# Shaping a minibinder against a ParE-like toxin domain

The target is a ParE-like toxin domain-containing protein from Cyanophyceae: MQEQARKAYRLWQQNSLHPSLHFKKVGKNLWSARVSGGCRALALKKGDDYYWIWIGDHNQYESFLN

The starting binder is: QNILEPLLTLLILFWDENGINRMYVINRSSLKTKAQRRSFVRLYRKVRRVFRRLVRDAGEQADRLFDSLIDSARRLVNRFGFPSEVVQ

Here is the predicted structure of the unmutated complex.
């Protein structure tokens, strides 16, 4: 999970619209990205900055959104 | 006890004033003391509460909740000196 997170973050910095990231808004200031098939990350947007503060498995991710 | 499940992990990425990002990965193996474990549990519960709120209700409180969460996370990593890495 840690190595996949590093790779996903570098990819996001280079191109946040990269198709593999599925970077999308899931709330007014809440954004999600796909780190891997079973792993998601969540960011809080403030102004033009994104603060990635959570990463976890897909099931935990779904429990936050439902 | 349920709080110690294997997949309980916080990833925290901060921007500093120089634009340098630091990544902290905090999981069960990172938590050596009772104080660290208690503080981690408190932060993790706050993360859950804030995220659930921001998914459904993005009203005027969103910036306040965001600032409060970031401050709590910064205090945790500063208090206990968890290892970090610079990410480009």
């Amino acid at each position: 999970m840690q190595e996949q997170a590093r790779k996903a973050y570098r990819l996001w910095q280079q191109n946040s619209l990269h198709p593999s990231l599925h970077f999308k808004k899931v709330g007014k200031n809440l954004w999600s990205a796909r780190v891997s098939g079973g792993c998601r990350a969540l960011a809080l947007k403030k102004g033009d900055d994104y603060y990635w503060i959570w990463i976890g498995d897909h099931n935990q991710y779904e429990s936050f959104l439902n | 006890q349920n709080i110690l499940e294997p997949l309980l992990t916080l990833l925290i990425l901060f921007w500093d004033e120089n634009g340098i990002n630091r990544m902290y990965v905090i999981n069960r193996s990172s938590l050596k003391t009772k104080a660290q474990r208690r503080s981690f549990v408190r932060l993790y519960r706050k993360v859950r509460r804030v995220f659930r709120r921001l998914v459904r209700d993005a009203g005027e409180q969103a910036d306040r909740l965001f600032d409060s969460l970031i401050d709590s996370a910064r205090r945790l990593v500063n208090r206990f000196g968890f290892p970090s890495e610079v990410v480009q």

Every structure and every change in binding here is predicted, not measured.

## The hydrophobic patch and its flanks

Can you tell me whether the binder gains or loses affinity when we mutate leucine 10 to valine, leucine 13 to valine and phenylalanine 51 to aspartate? It is predicted to lose affinity, so the starting design remains our template, the best so far.

In the template, binder Phe51 sits among the target's hydrophobic Leu30, Leu42, Leu44, Ile53, Trp54 and Phe64. Binder Leu13 rests on target Tyr9 and Trp52, while binder Leu10 makes little contact. The candidate has no reliable bound structure. Burying aspartate's charge is a plausible cause, but the mutations come together.

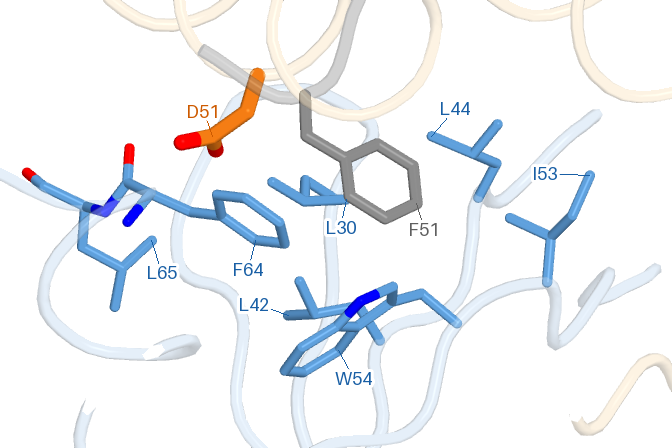
Phenylalanine 51 (gray) to aspartate (orange), overlaid on the template's pose, with target residues including Leu30, Trp54 and Phe64 in blue. Here and below, any dashes link polar atoms that lie close in one sampled model; the text goes by what most predictions agree on, which may be fewer bonds.

Does aspartate 67 to isoleucine impair binding? No, predicted binding is left intact, and the template stays. Asp67, on the binder's second helix, forms a salt bridge with target Lys46, which isoleucine only grazes. The bridge may be dispensable, or a new backbone hydrogen bond between binder Leu54 and target Lys28 may compensate.

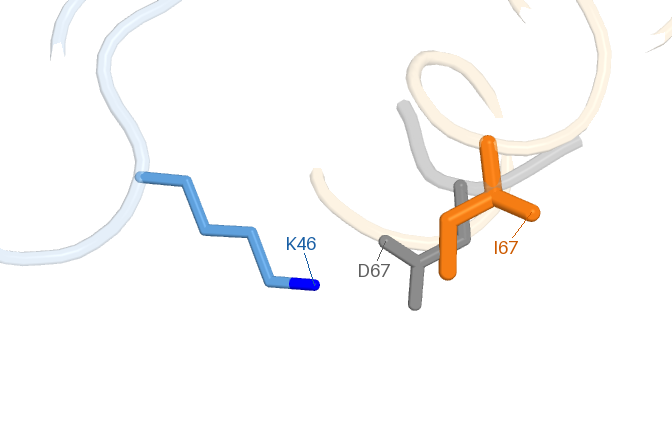
Aspartate 67 to isoleucine, beside target Lys46.

In which direction does valine 25 to glutamine shift affinity? Downward, the prediction says, so valine stays. Val25, on the binder's second strand, lies against target Gln2, whereas the glutamine candidate cannot be placed on the target with confidence. Valine's preference for strands may matter, but the contacts alone do not explain the loss.

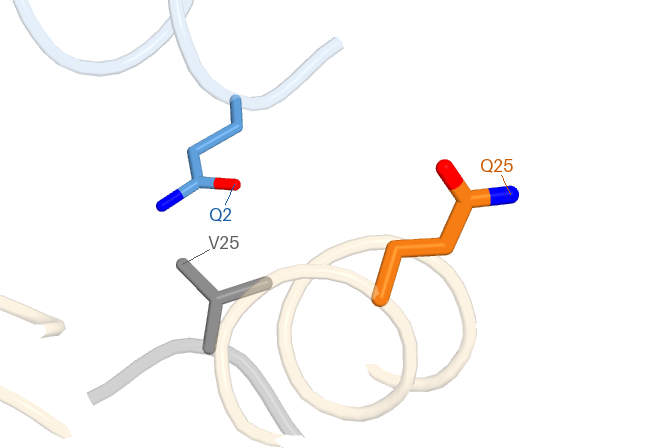
Valine 25 to glutamine, overlaid on the template's pose near target Gln2.

Will valine 47 to isoleucine let the binder engage the target more strongly? No, about as strongly in the model, so it is not kept. Val47, on the binder's first helix, leans on target Trp54, which the larger isoleucine only brushes. Meanwhile, binder Tyr44 gains a hydrogen bond to target Gln60, and binder Leu54 leaves target Leu44.

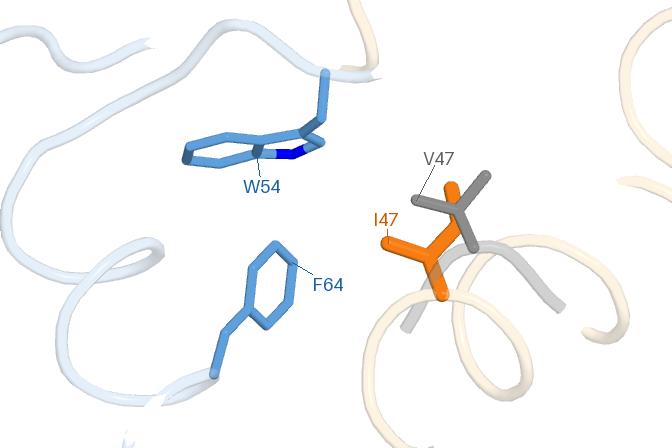
Valine 47 to isoleucine, with target Trp54 and Phe64.

## The strands, second helix and loops

Does the candidate with tryptophan 15 to proline gain or lose affinity? It gains a great deal of predicted affinity and becomes the template.

Trp15, on the binder's first strand, rests against target Tyr51, while proline has no consistent contact here. Further along, however, binder Leu11 gains packing against target Trp52 and a backbone hydrogen bond with target Ile53, and the backbone of binder Leu7 bonds to target Gln60. Removing a bulky ring, or restricting the backbone with proline, may let the strand pair more fully with the target's.

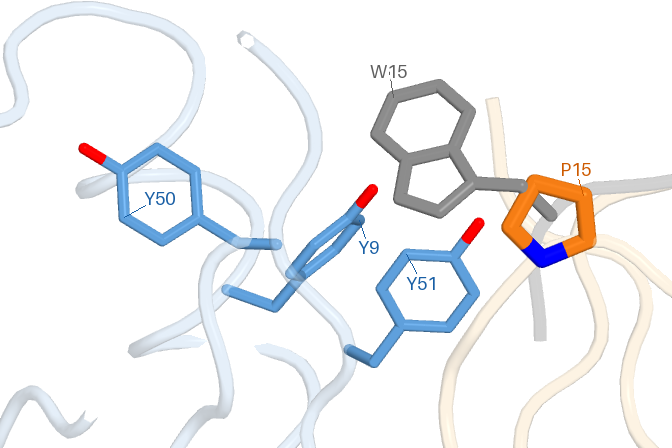
Tryptophan 15 to proline, with target Tyr9, Tyr50 and Tyr51.

Is binding impaired by phenylalanine 66 to valine? No, predicted binding improves, and this becomes the template. Binder Phe66 lies against target Leu44, Lys46 and Tyr51, whereas valine meets target Asn29 and Leu44. Binder Asp63 gains a hydrogen bond to that asparagine, although the first helix loses contacts with target Phe64. The smaller side chain seems to let the second helix settle differently.

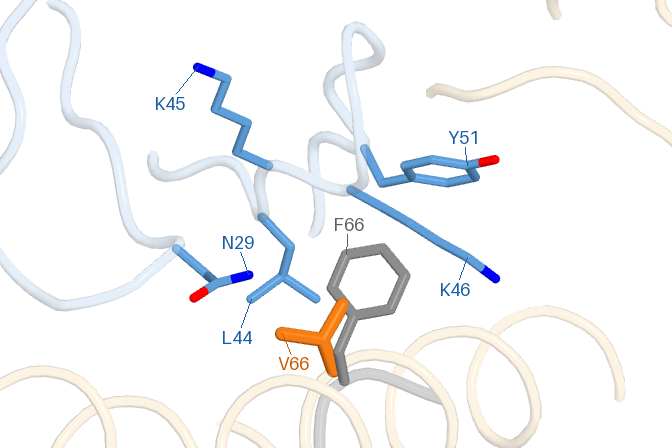
Phenylalanine 66 to valine, with target Asn29, Leu44, Lys46 and Tyr51.

Which way does affinity move with methionine 23 to histidine, arginine 48 to phenylalanine and valine 87 to phenylalanine? It is predicted to drop, so the template stands.

Binder position 23 trades target Gln2, Ala5 and Arg6 for Tyr9, and position 48 stays on target Phe64. Binder position 87 spreads from target Tyr9 onto Arg6, Arg10 and Gln13 as well. Yet the first strand and its preceding loop lose contacts with target Trp52, Ile55 and Gln60, perhaps outweighing that gain. No single mutation can be blamed.

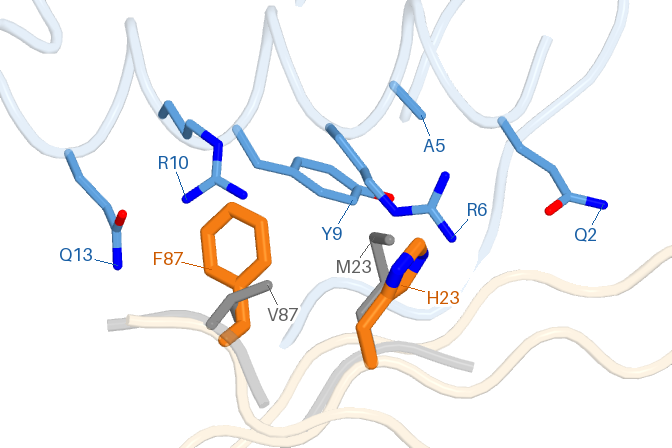
Valine 87 to phenylalanine and methionine 23 to histidine, with target Gln2, Arg6, Tyr9 and Gln13.

Will arginine 74 to glutamate strengthen the binder's hold? No, the computed hold is about the same, and arginine stays. Binder Arg74 only skims target Tyr51, and glutamate finds no lasting partner, which may be why reversing the charge matters so little.

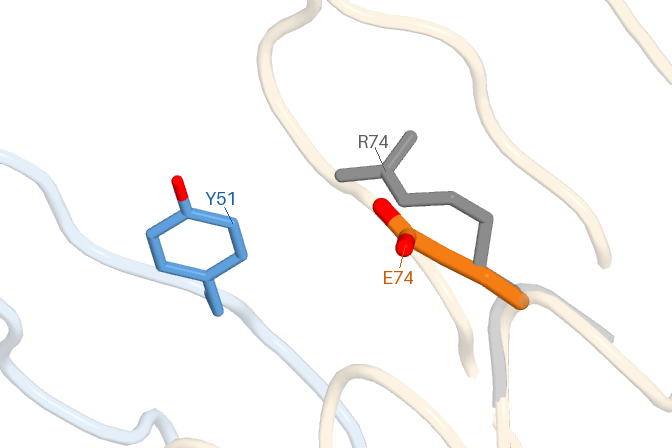
Arginine 74 to glutamate, near target Tyr51.

Would you expect a gain or a loss from leucine 7 to glycine, leucine 13 to isoleucine and alanine 58 to glycine? Neither is predicted, and the template is unchanged. Like leucine, binder Ile13 rests on target Tyr9 and Trp52 and bonds to the latter's backbone. Binder position 7 loses its hydrogen bond to target Gln60, while position 58, previously without a stable contact, just reaches target Lys28.

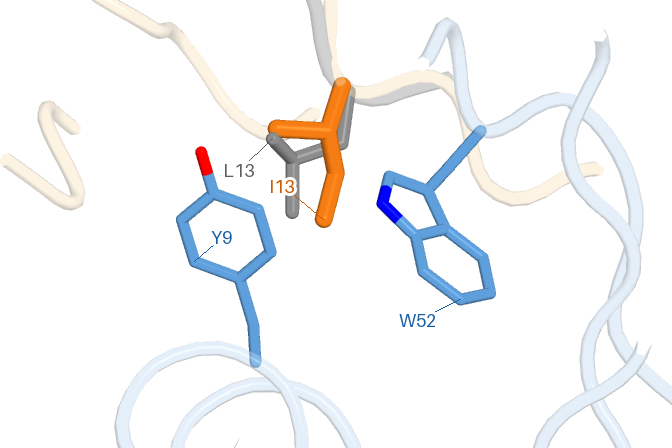
Leucine 13 to isoleucine, with target Tyr9 and Trp52.

## The first helix and its surroundings

Do valine 55 to isoleucine, glycine 59 to glutamate and glutamate 60 to tyrosine impair binding? No, modelled binding holds level, and none is carried forward. Binder position 55 moves from target Leu65 onto Leu30 and Phe64. In the binder's loop, position 59 loses its backbone hydrogen bond to target Lys28, and position 60 loses a faint contact there. Gains and losses may cancel.

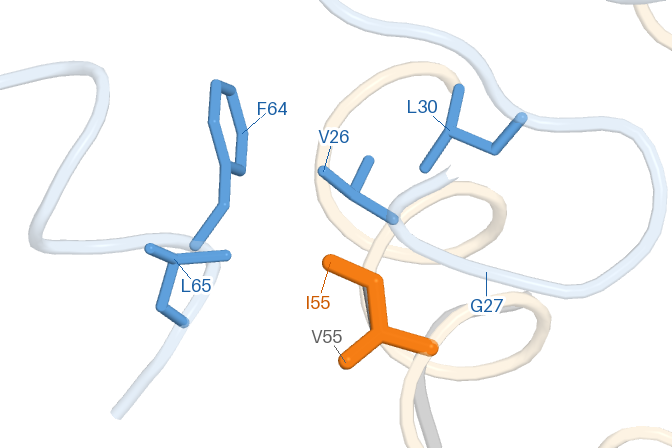
Valine 55 to isoleucine, with target Leu30, Phe64 and Leu65.

Can you predict how affinity shifts with leucine 7 to serine, leucine 13 to isoleucine and phenylalanine 51 to valine? Upward: it is expected to rise, and all three enter the template.

Binder Ser7 and Ile13 preserve their predecessors' contacts. Binder Val51 keeps target Leu30, Leu42 and Phe64 but gives up Leu44, Ile53 and Trp54. Binder Tyr44 now lies against target Phe64, and binder Arg52 swaps packing on that residue for a hydrogen bond to its backbone. A smaller side chain that is still nonpolar, unlike the earlier aspartate, may seat the helix better, though no candidate isolates it.

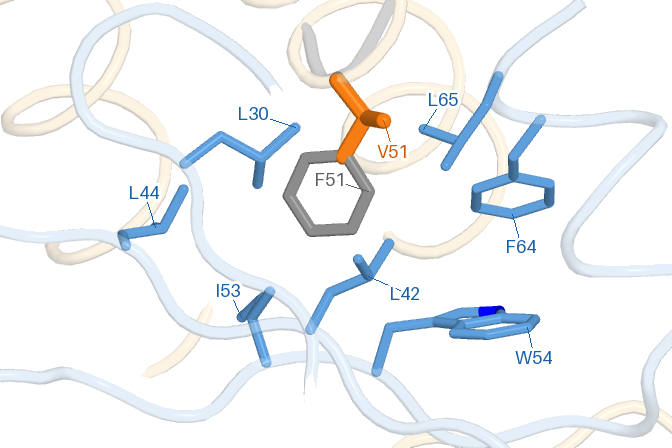
Phenylalanine 51 to valine, with target Leu30, Leu42, Leu44, Ile53, Trp54 and Phe64.

Will arginine 56 to histidine make the binder engage more strongly? No, about as strongly by prediction, so arginine remains. Binder Arg56 hydrogen bonds to the backbone of target Asn66, and histidine to that of neighbouring Leu65, apparently an even exchange.

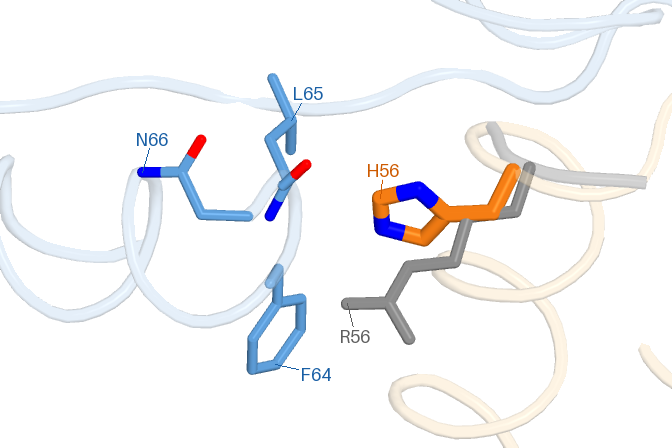
Arginine 56 to histidine, with target Phe64, Leu65 and Asn66.

Is affinity gained or lost with arginine 52 to phenylalanine? Neither, in the model, and the template stays. Binder Arg52 hydrogen bonds to the backbone of target Ser63 and Phe64. Phenylalanine's ring cannot do so and hardly reaches Phe64, which binder Tyr44 also leaves. The contacts do not explain why these losses are tolerated.

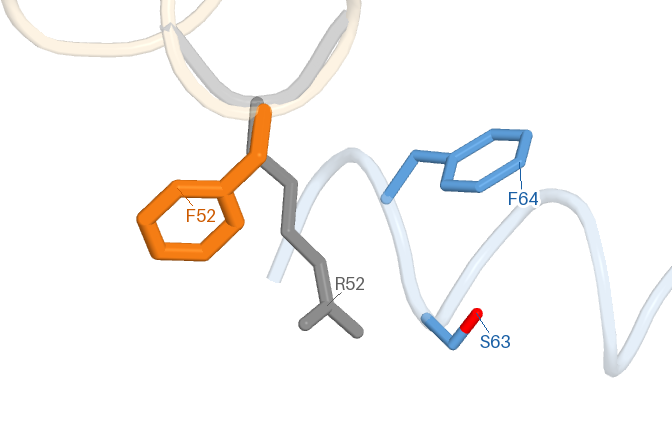
Arginine 52 to phenylalanine, with target Ser63 and Phe64.

## The paired strand and its neighbours

Does leucine 10 to isoleucine harm binding? No, predicted binding is undisturbed, and leucine stays. Binder Leu10 makes glancing contact with target Ile53, Trp54 and Ile55, and isoleucine with Ile53 alone. Side chains alternate faces along a strand, and this one seems to contribute little directly.

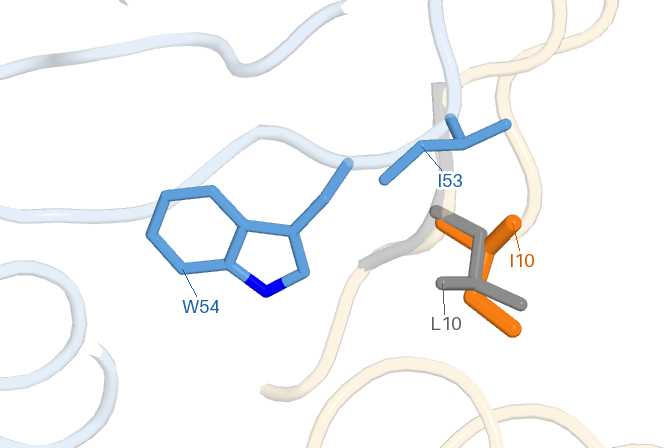
Leucine 10 to isoleucine, near target Ile53 and Trp54.

In which direction do leucine 10 to methionine, leucine 11 to isoleucine and phenylalanine 14 to proline move affinity? Computed affinity falls, and the candidate is set aside.

Binder position 10 remains peripheral. Position 11 loses its backbone bonds to target Ile53 and Trp54 along with its close packing, and position 14, formerly against target Tyr51 and Ile53, only grazes Tyr51. Binder Ile13 also loses its backbone bond to target Trp52. Proline lacks an amide hydrogen and could disrupt pairing here even though it is favoured next door, but the mutation at 11 could equally be responsible.

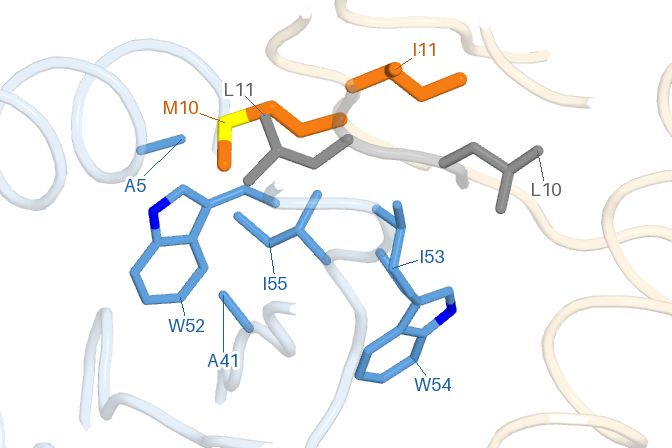
Leucine 11 to isoleucine and leucine 10 to methionine, with target Trp52, Ile53, Trp54 and Ile55.

Will leucine 10 to valine, on its own, tighten binding? No, expected binding is much the same, and the template holds. The light contact of binder position 10 narrows to target Ile53. This suggests that the first candidate suffered from its other mutations, although the template has since changed.

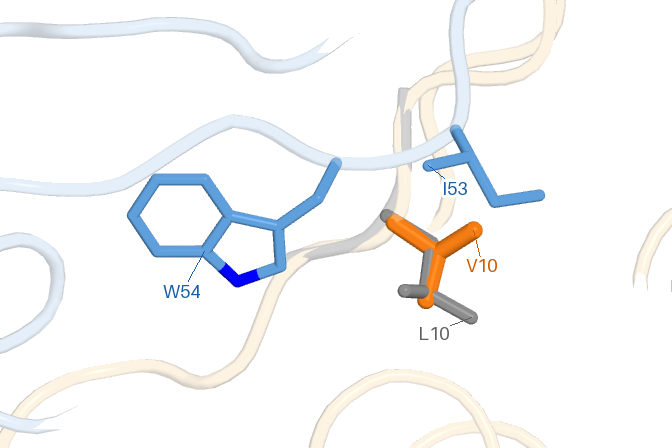
Leucine 10 to valine, near target Ile53 and Trp54.

Could you tell me whether leucine 69 to isoleucine gains or loses affinity? The prediction shows neither, so leucine is retained. Both side chains reach from the binder's second helix to target Leu44 and Ile53, a nonpolar surface that seems to accept either shape.

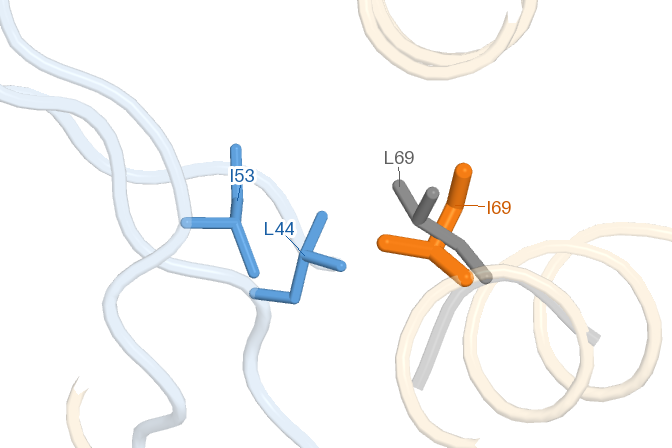
Leucine 69 to isoleucine, with target Leu44 and Ile53.

Do threonine 9 to isoleucine, tyrosine 44 to methionine and aspartate 63 to glutamate impair binding? Yes, predicted binding is impaired, and none is kept.

Binder position 9 holds on to target Met1 but loses Ile55. Binder Tyr44 hydrogen bonds to target Trp54 and lies against it and Phe64, whereas methionine, without ring or hydroxyl, merely brushes Trp54. Binder position 63 loses its hydrogen bond to target Asn29, and binder Leu11 its backbone bond to target Ile53. Any of these could contribute.

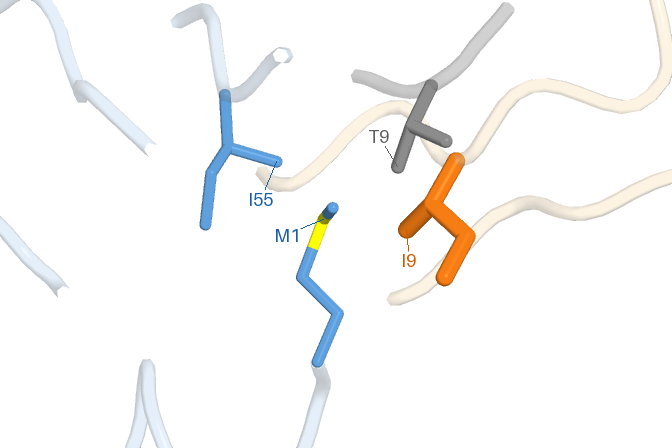
Threonine 9 to isoleucine, with target Met1 and Ile55.

## The whole interface

The best design combines tryptophan 15 to proline, phenylalanine 66 to valine, leucine 7 to serine, leucine 13 to isoleucine and phenylalanine 51 to valine. It is predicted to bind far better than the start, with a confidently modelled interface.

Its sequence is: QNILEPSLTLLIIFPDENGINRMYVINRSSLKTKAQRRSFVRLYRKVRRVVRRLVRDAGEQADRLVDSLIDSARRLVNRFGFPSEVVQ

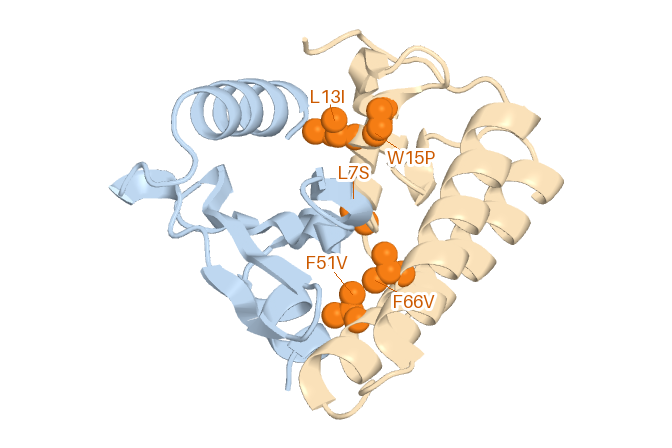
The final complex, with the target pale blue, the binder pale orange and side chains that differ from the start as orange spheres.

What does this target want? The predictions favour a binder strand paired with the backbone of target Trp52 through Trp54, carrying nonpolar side chains: leucine at 11, leucine or isoleucine at 13 and phenylalanine at 14. Proline in place of tryptophan at 15 brings the largest predicted gain.

On the binder's helices, they favour compact nonpolar residues facing the hydrophobic patch: valine at 66 and, less certainly, at 51, with leucine or isoleucine at 69. They also favour keeping binder Val25 and, on evidence from combined mutations, Met23 and the hydrogen bonding Tyr44 and Asp63. Binder positions 10, 47, 52, 56, 67 and 74 tolerate the single mutations tried.

The predictions argue against glutamine at binder position 25 and, more tentatively, against a charge at 51, proline at 14 or any combination that loosens the paired strand.